The target is a glutaredoxin domain-containing protein from Mesangiospermae.

Target sequence: MDAIRRLTSDKGVVIFSKTSCCMCYTVKVLFNELGVNPMVHELDQNPEGRDIEKALMKLGCSTAVPAVYIGGTFIGSTNEVMSLHLGGYLVPLLIPYQIIV

Starting nanobody, numbered sequentially along its chain: QVQLQESGGGLVQAGGSLRLSCAASGNSIEGYVMGWYRQAPGKEREFVAGIYRDLPFYADSVKGRFTISRDNAKNTVYLQMNSLKPEDTAVYYCAAEDVRGGTLYWGQGTQVTVSS

In silico complex, binder last:
Amino acid sequence: MDAIRRLTSDKGVVIFSKTSCCMCYTVKVLFNELGVNPMVHELDQNPEGRDIEKALMKLGCSTAVPAVYIGGTFIGSTNEVMSLHLGGYLVPLLIPYQIIV
Amino acid sequence: QVQLQESGGGLVQAGGSLRLSCAASGNSIEGYVMGWYRQAPGKEREFVAGIYRDLPFYADSVKGRFTISRDNAKNTVYLQMNSLKPEDTAVYYCAAEDVRGGTLYWGQGTQVTVSS
């Protein structure tokens, strides 16, 4: 929990991911297509990864990854992100955090 | 399954302020995208402001003037409207959409009239 708070506080878009996770890749691609460069933490490459994964599972997720935070707020995993996008809500939520070109 | 009741509308002079409330019942609003929409006579209903969890987002026409907020303990969403203009005159509707289910719920609306 402290690691999650440290890694997501004041950081815009943060994705907890694993390099072996197909849905994690899909979510990363979506954010890139929307003009956002998320901070990605690959839990299978991180010494704290197991502890972070356990903490993410306590948030009621059926899987630990992907886990998406926007502005320190937990948004959800693949299903929630895709549903927000299809509903037209994801882009408005990202406006404060988009890379200005 | 969610019922929404708006309140706080009325008549106000241009430049004035008004605070709308949307009380929800039947289910917690924590997993919903909550929003405010408005419809002026003869126009299509338009988006005003929304909030998901603690993340607000706004239509360009109201940015800097309107603030959306929520109180989960009261199951209520608020719209603070400042620097009101005659073009803000409309019926304001509260809306709730369950992110996972896609069902969209509407309140019955509250009239806001801004006199010049």

Every structure and binding outcome here comes from computation, and none from measurement.

Could swapping the binder's L to F at position 55 and F to Y at position 57 cost it some of its predicted grip on the target?

Result: Yes, the modelled grip loosens sharply. In the template, the best design so far, CDR2 residue L55 rests against the target's I70, T73, I75 and L93, while F57 meets Y89, P92 and L93. The mutant has no reliable pose. Extra bulk or a new hydroxyl may disturb this largely hydrophobic surface, but the paired swaps cannot be judged separately.

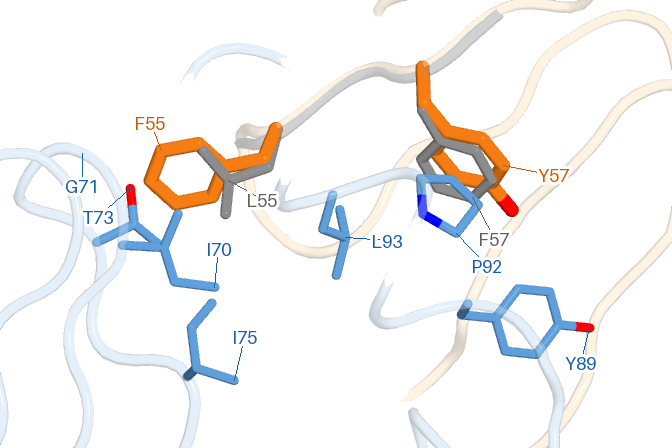
L to F at 55 and F to Y at 57, overlaid on the template's pose near target I70, I75, Y89 and L93, with old side chains gray, new ones orange and target residues blue. Throughout, dashed lines are the polar contacts of just the one model drawn; the text follows the consensus of the predictions, so the two can differ.

Would V to Y at binder position 33 be considered an affinity-maturing change?

Result: No, it severely erodes predicted affinity. V33, in CDR1, lies against the target's Y89, and with tyrosine there the binder cannot be placed with confidence. A large ring probably overfills a space that suits valine.

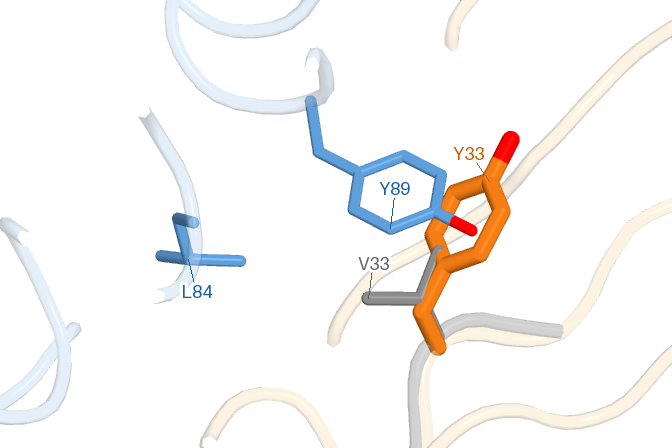
V to Y at 33, overlaid on the template's pose beside target L84 and Y89.

What is the expected binding outcome of F to Y at binder position 57 together with R to P at position 100?

Result: Probably diminished binding. The template's F57 touches target Y89, P92 and L93, and R100 in CDR3 forms a salt bridge with target E80. The mutant's pose is uncertain. Proline removes the charge and constrains the loop, while tyrosine adds a polar group, and either could be responsible.

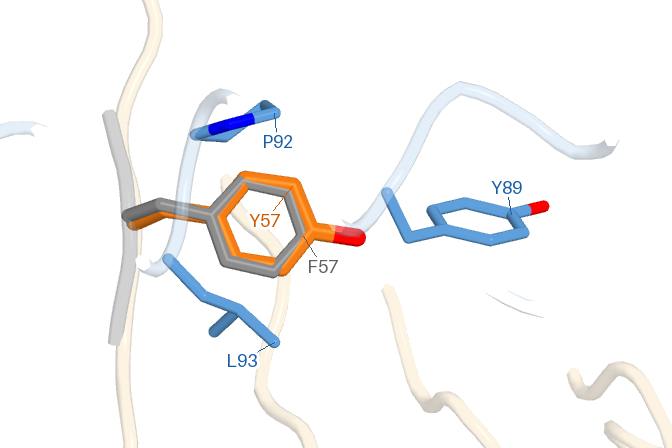
F to Y at 57, with target Y89, P92 and L93.

If the template acquired Y to I at position 52, which way would predicted binding move?

Result: Steeply downward, most likely. Y52, in CDR2, hydrogen-bonds to the backbone of target I75 and nestles against I75, L84 and L93. No dependable pose emerges with isoleucine, which is hydrophobic but lacks the reach and the hydroxyl that tyrosine seems to need here.

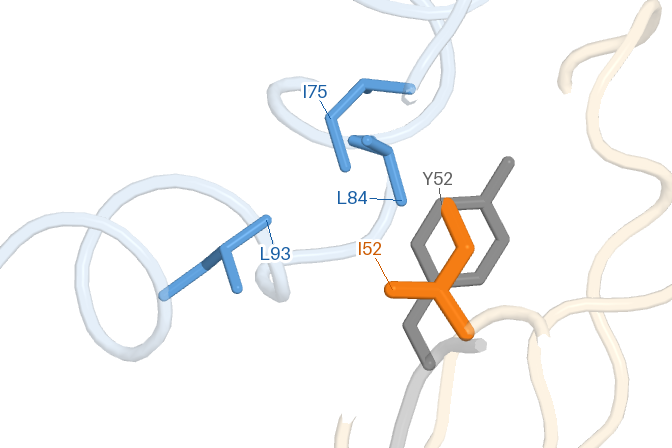
Y to I at 52, with target I75, L84 and L93.

If L to F at binder position 55 were adopted alone, would it be worth keeping for binding purposes?

Result: No, predicted binding declines heavily. Leucine's fit among target I70, T73, I75 and L93 gives way to an unresolved pose. This swap is therefore damaging even without a change at 57. Both side chains are hydrophobic, so size or shape is the likely problem.

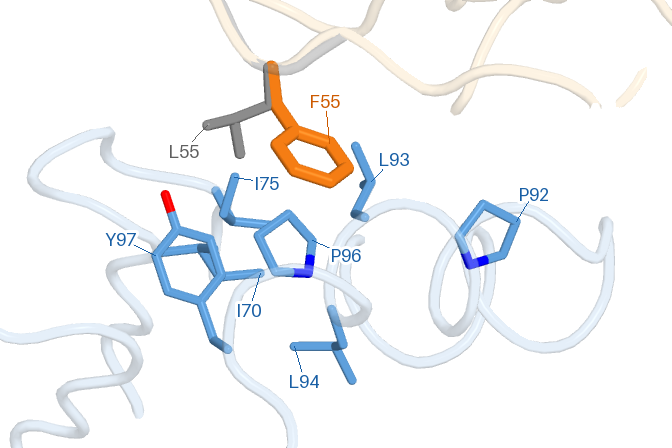
L to F at 55, overlaid on the template's pose near target I70, I75, P92 and L93.

Could Y to R at binder position 52 cost some of the predicted grip?

Result: Yes, the computed grip is far looser. Tyrosine's bond to the target's I75 backbone is lost along with any trustworthy pose. Arginine can donate hydrogen bonds, but its charge probably sits poorly among target I75, L84 and L93.

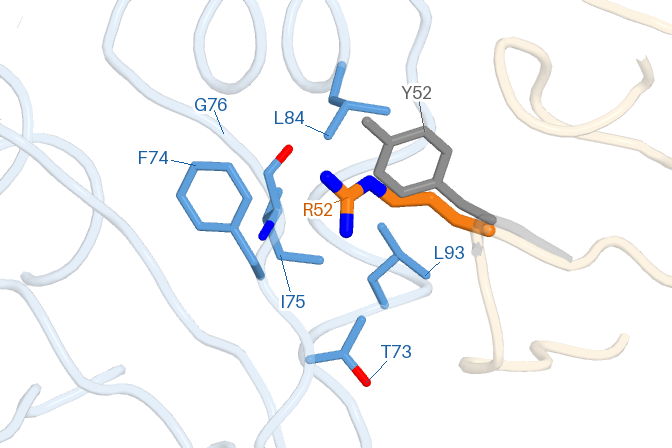
Y to R at 52, overlaid on the template's pose near target F74, I75, L84 and L93.

Would F to V at binder position 57 count as affinity maturation?

Result: No, predicted affinity falls a long way. The phenylalanine ring spans target Y89, P92 and L93, whereas the valine mutant finds no convincing placement. Valine is presumably too small to cover that patch.

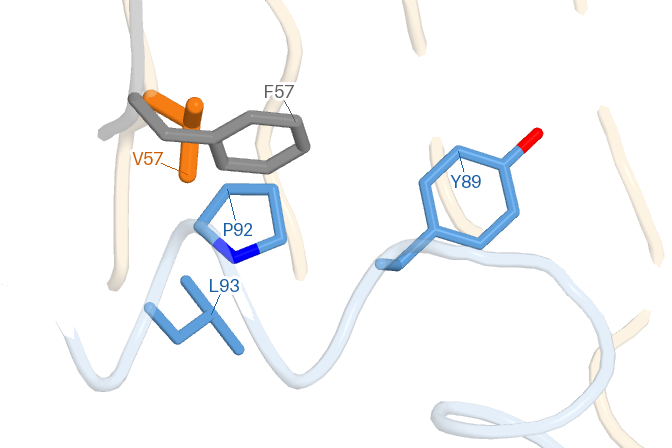
F to V at 57, with target Y89, P92 and L93.

What binding outcome is expected from Y to L at binder position 52 combined with R to W at position 100?

Result: Probably much diminished binding. Leucine cannot reproduce Y52's hydrogen bond to target I75, and tryptophan cannot form R100's salt bridge with target E80. With both swaps present and no firm pose to inspect, their shares of the loss are unknown.

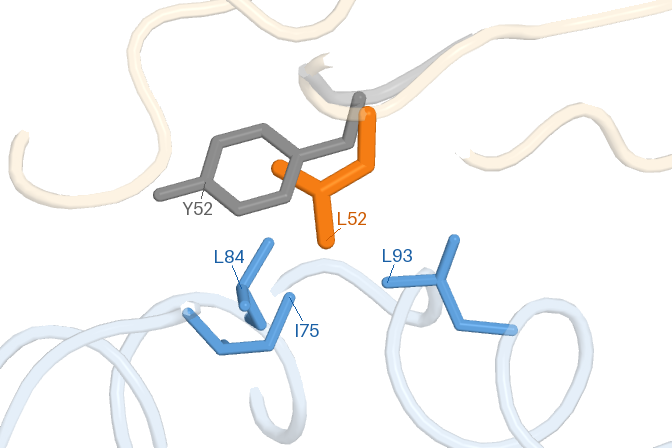
Y to L at 52, overlaid on the template's pose with target I75, L84 and L93.

Suppose the template acquires L to Y at position 55: where does predicted binding go?

Result: Far downward, most likely. L55's contacts with target I70, T73, I75 and L93 are replaced by no credible arrangement. Tyrosine fares like phenylalanine, suggesting that this spot has too little room for an aromatic ring.

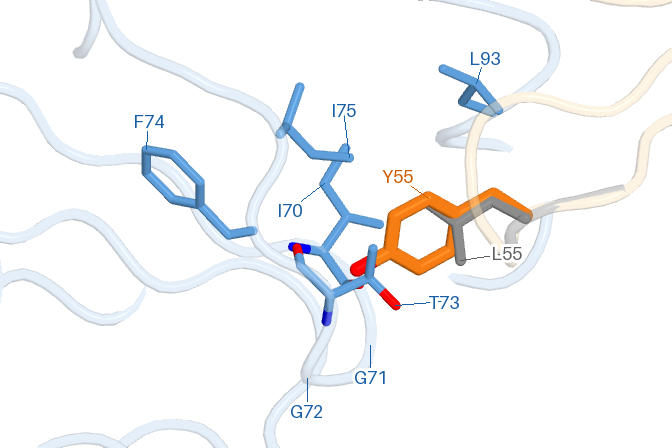
L to Y at 55, overlaid on the template's pose near target I70, T73, I75 and L93.

Would I to T at binder position 29 be worth keeping for binding purposes?

Result: Yes, predicted binding improves, and this mutant becomes the template. Neither residue at this CDR1 position makes lasting contact with the target, so the contacts do not explain the gain. A smaller, more polar side chain might help the loop settle.

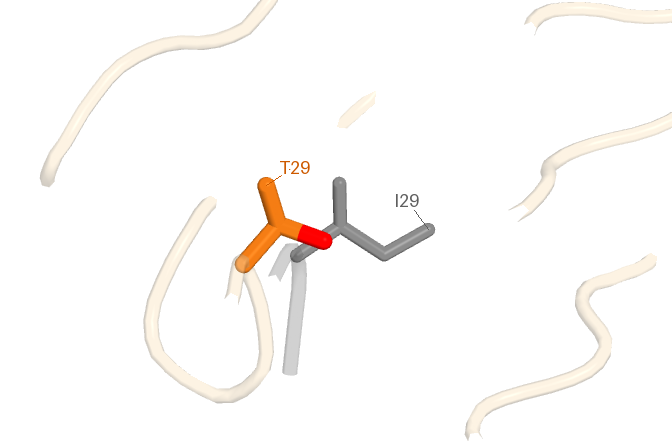
I to T at 29, with no target residue near enough to draw.

With T29 in place, could Y to R at binder position 52 cost some of the predicted grip?

Result: Yes, the modelled grip again loosens drastically. Y52 still bonds to the target's I75 backbone and touches I75, L84 and L93, while the arginine mutant has no settled pose. T29 does not appear to make a charge here any more acceptable.

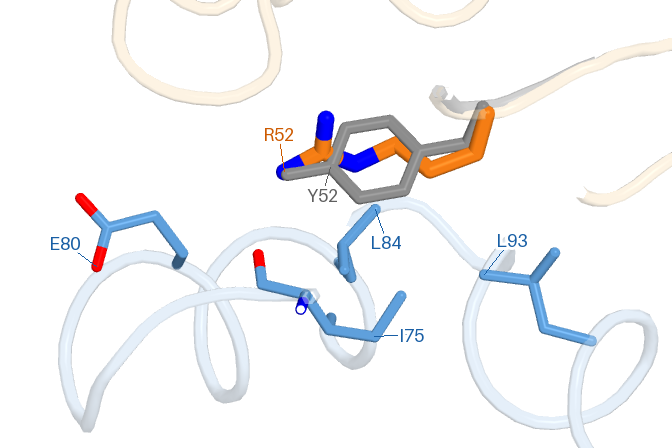
Y to R at 52, overlaid on the template's pose near target I75, E80, L84 and L93.

Would Y to M at binder position 52 be considered an affinity-maturing change?

Result: No, it greatly erodes computed affinity, and the pose becomes doubtful. Methionine is flexible and nonpolar, which could suit target L84 and L93. However, it offers neither a flat ring nor a hydroxyl for the I75 backbone, so hydrophobicity alone seems insufficient.

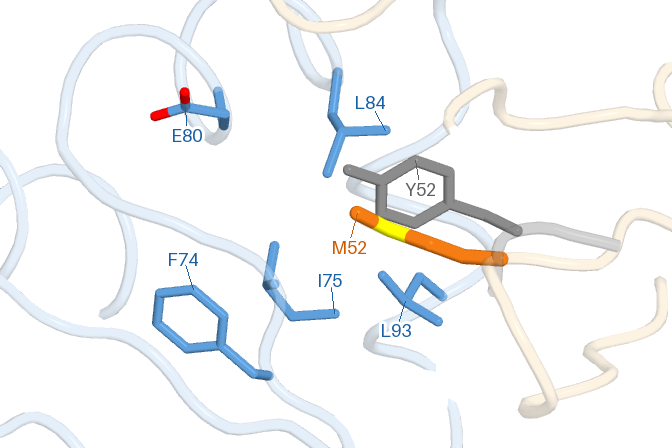
Y to M at 52, with target F74, I75, E80, L84 and L93.

What is the expected binding outcome of E to D at binder position 97?

Result: Probably improved binding, and D97 joins the template. Like glutamate, aspartate at this CDR3 position both hydrogen-bonds to target Y89 and leans against it. Meanwhile the binder's V99 shifts from target L84 to Y89. The shorter side chain may hold the same bond with less flexibility, or draw the loop into a better position.

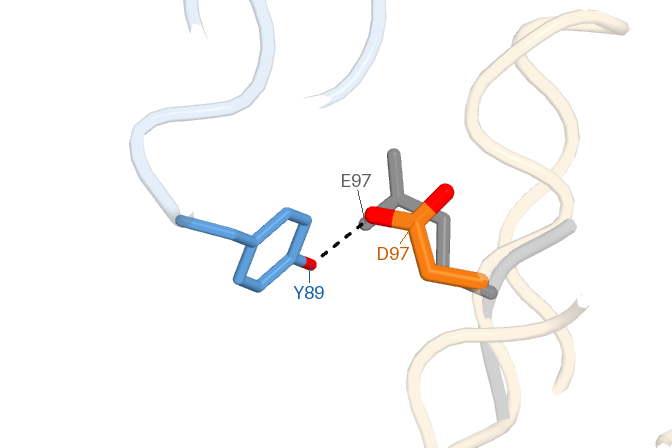
E to D at 97, with target Y89.

If the template acquired R to N at position 100, which way would predicted binding move?

Result: Probably nowhere; it stays about flat, and the template keeps R100. Arginine brushes target N79 and forms the salt bridge with E80, whereas asparagine instead hydrogen-bonds to target S83. The salt bridge thus appears replaceable, perhaps because the new bond compensates.

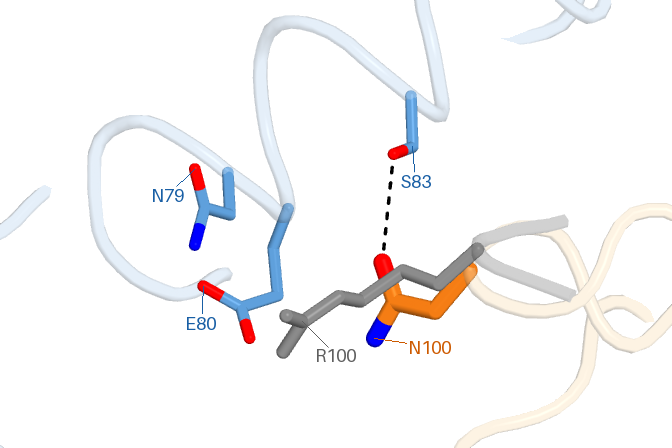
R to N at 100, with target N79, E80 and S83.

If D to G at binder position 97 were adopted, would it be worth keeping?

Result: No, predicted binding drops steeply, leaving the pose in doubt. Glycine has no side chain to bond with or rest against target Y89, and it may also loosen CDR3. Together with the aspartate result, this suggests that the side chain can be shortened as long as it still engages Y89.

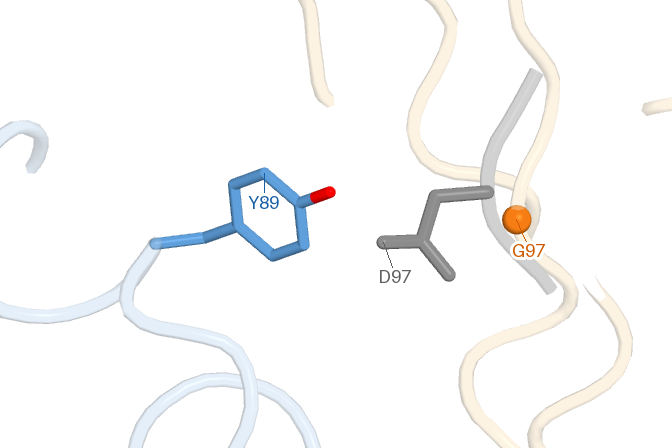
D to G at 97, with target Y89.

Could V to Y at binder position 99 plus R to L at position 100 cost some of the predicted grip?

Result: No, the modelled grip tightens, and both swaps enter the template. V99 touches target S83 and Y89, while Y99 lies along the target's helical E80, S83 and L84. L100 gives up the salt bridge but stays against target N79 and E80. Broader surface contact may outweigh the lost charge pair, though neither swap can be credited alone.

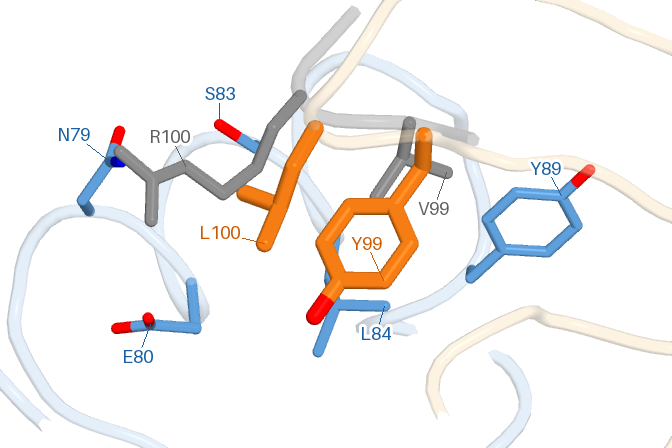
V to Y at 99 and R to L at 100, with target N79, E80, S83, L84 and Y89.

Would T to V at binder position 103 count as affinity maturation?

Result: No, it erodes predicted affinity markedly. Neither side chain has a stable contact with the target, yet the binder's Y99 trades target E80 for Y89, and L100 loses N79 and E80. Valine resembles threonine in shape but lacks its hydroxyl, which may help hold CDR3 in position.

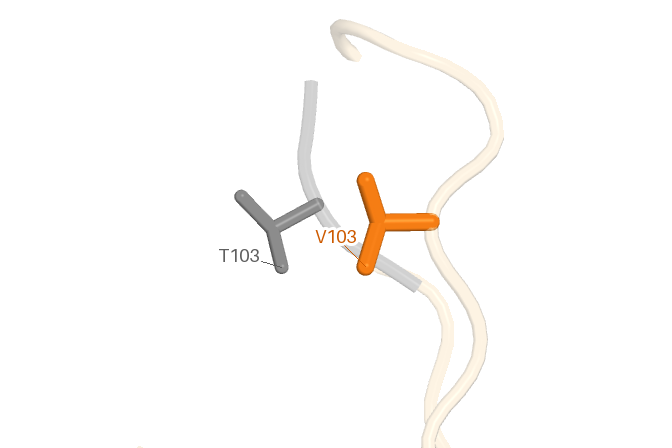
T to V at 103, with no target residue near enough to draw.

What is the expected binding outcome of Y to L at binder position 52 on its own?

Result: Probably diminished binding, so the template keeps Y52. Leucine still touches target L84 and L93 but loses both the contact with I75 and the hydrogen bond to its backbone. The binder's Y99 also slips off target E80. This supports the idea that tyrosine matters because it joins a backbone bond to hydrophobic contact.

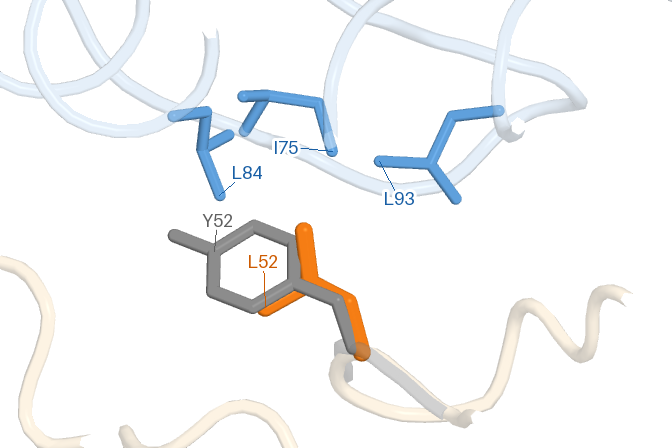
Y to L at 52, with target I75, L84 and L93.

The best design overall carries I to T at 29, E to D at 97, V to Y at 99 and R to L at 100. It is predicted to bind far better than the starting nanobody, with a confidently modelled interface.

Final sequence: QVQLQESGGGLVQAGGSLRLSCAASGNSTEGYVMGWYRQAPGKEREFVAGIYRDLPFYADSVKGRFTISRDNAKNTVYLQMNSLKPEDTAVYYCAADDYLGGTLYWGQGTQVTVSS

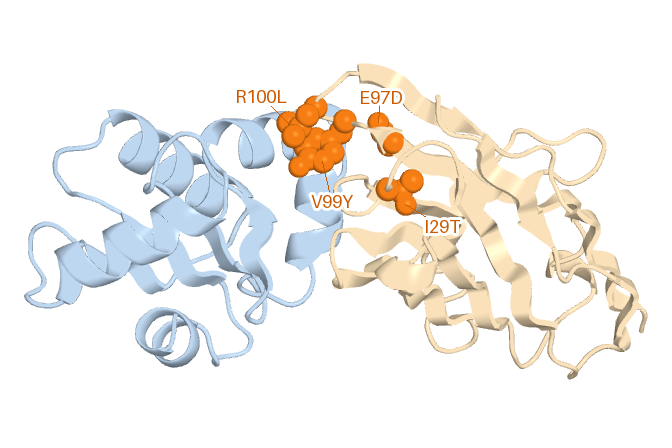
The whole final complex, with the target pale blue, the binder pale orange and the side chains that differ from the start as orange spheres.

What does this target want from a binder?

The predictions favor a closely fitted CDR2 over the target's strand residues I70, T73 and I75 and its helical L84, Y89, P92 and L93. That means tyrosine at binder position 52 for its ring and backbone hydrogen bond, leucine at 55 and a broad nonpolar phenylalanine at 57. The binder's R53, never varied, also touches target T73 and bonds to the F74 backbone.

Around target Y89, they favor a compact valine at binder position 33 and a short hydrogen-bonding aspartate at 97. Along target N79, E80, S83 and L84, they favor Y99 and L100 as a pair, with no need for a salt bridge. Away from direct contact, threonine is preferred at 29 and 103.

They argue against aromatic rings in place of V33 or L55, aliphatic or positively charged replacements for Y52, shrinking F57 to valine, glycine at 97 and valine at 103.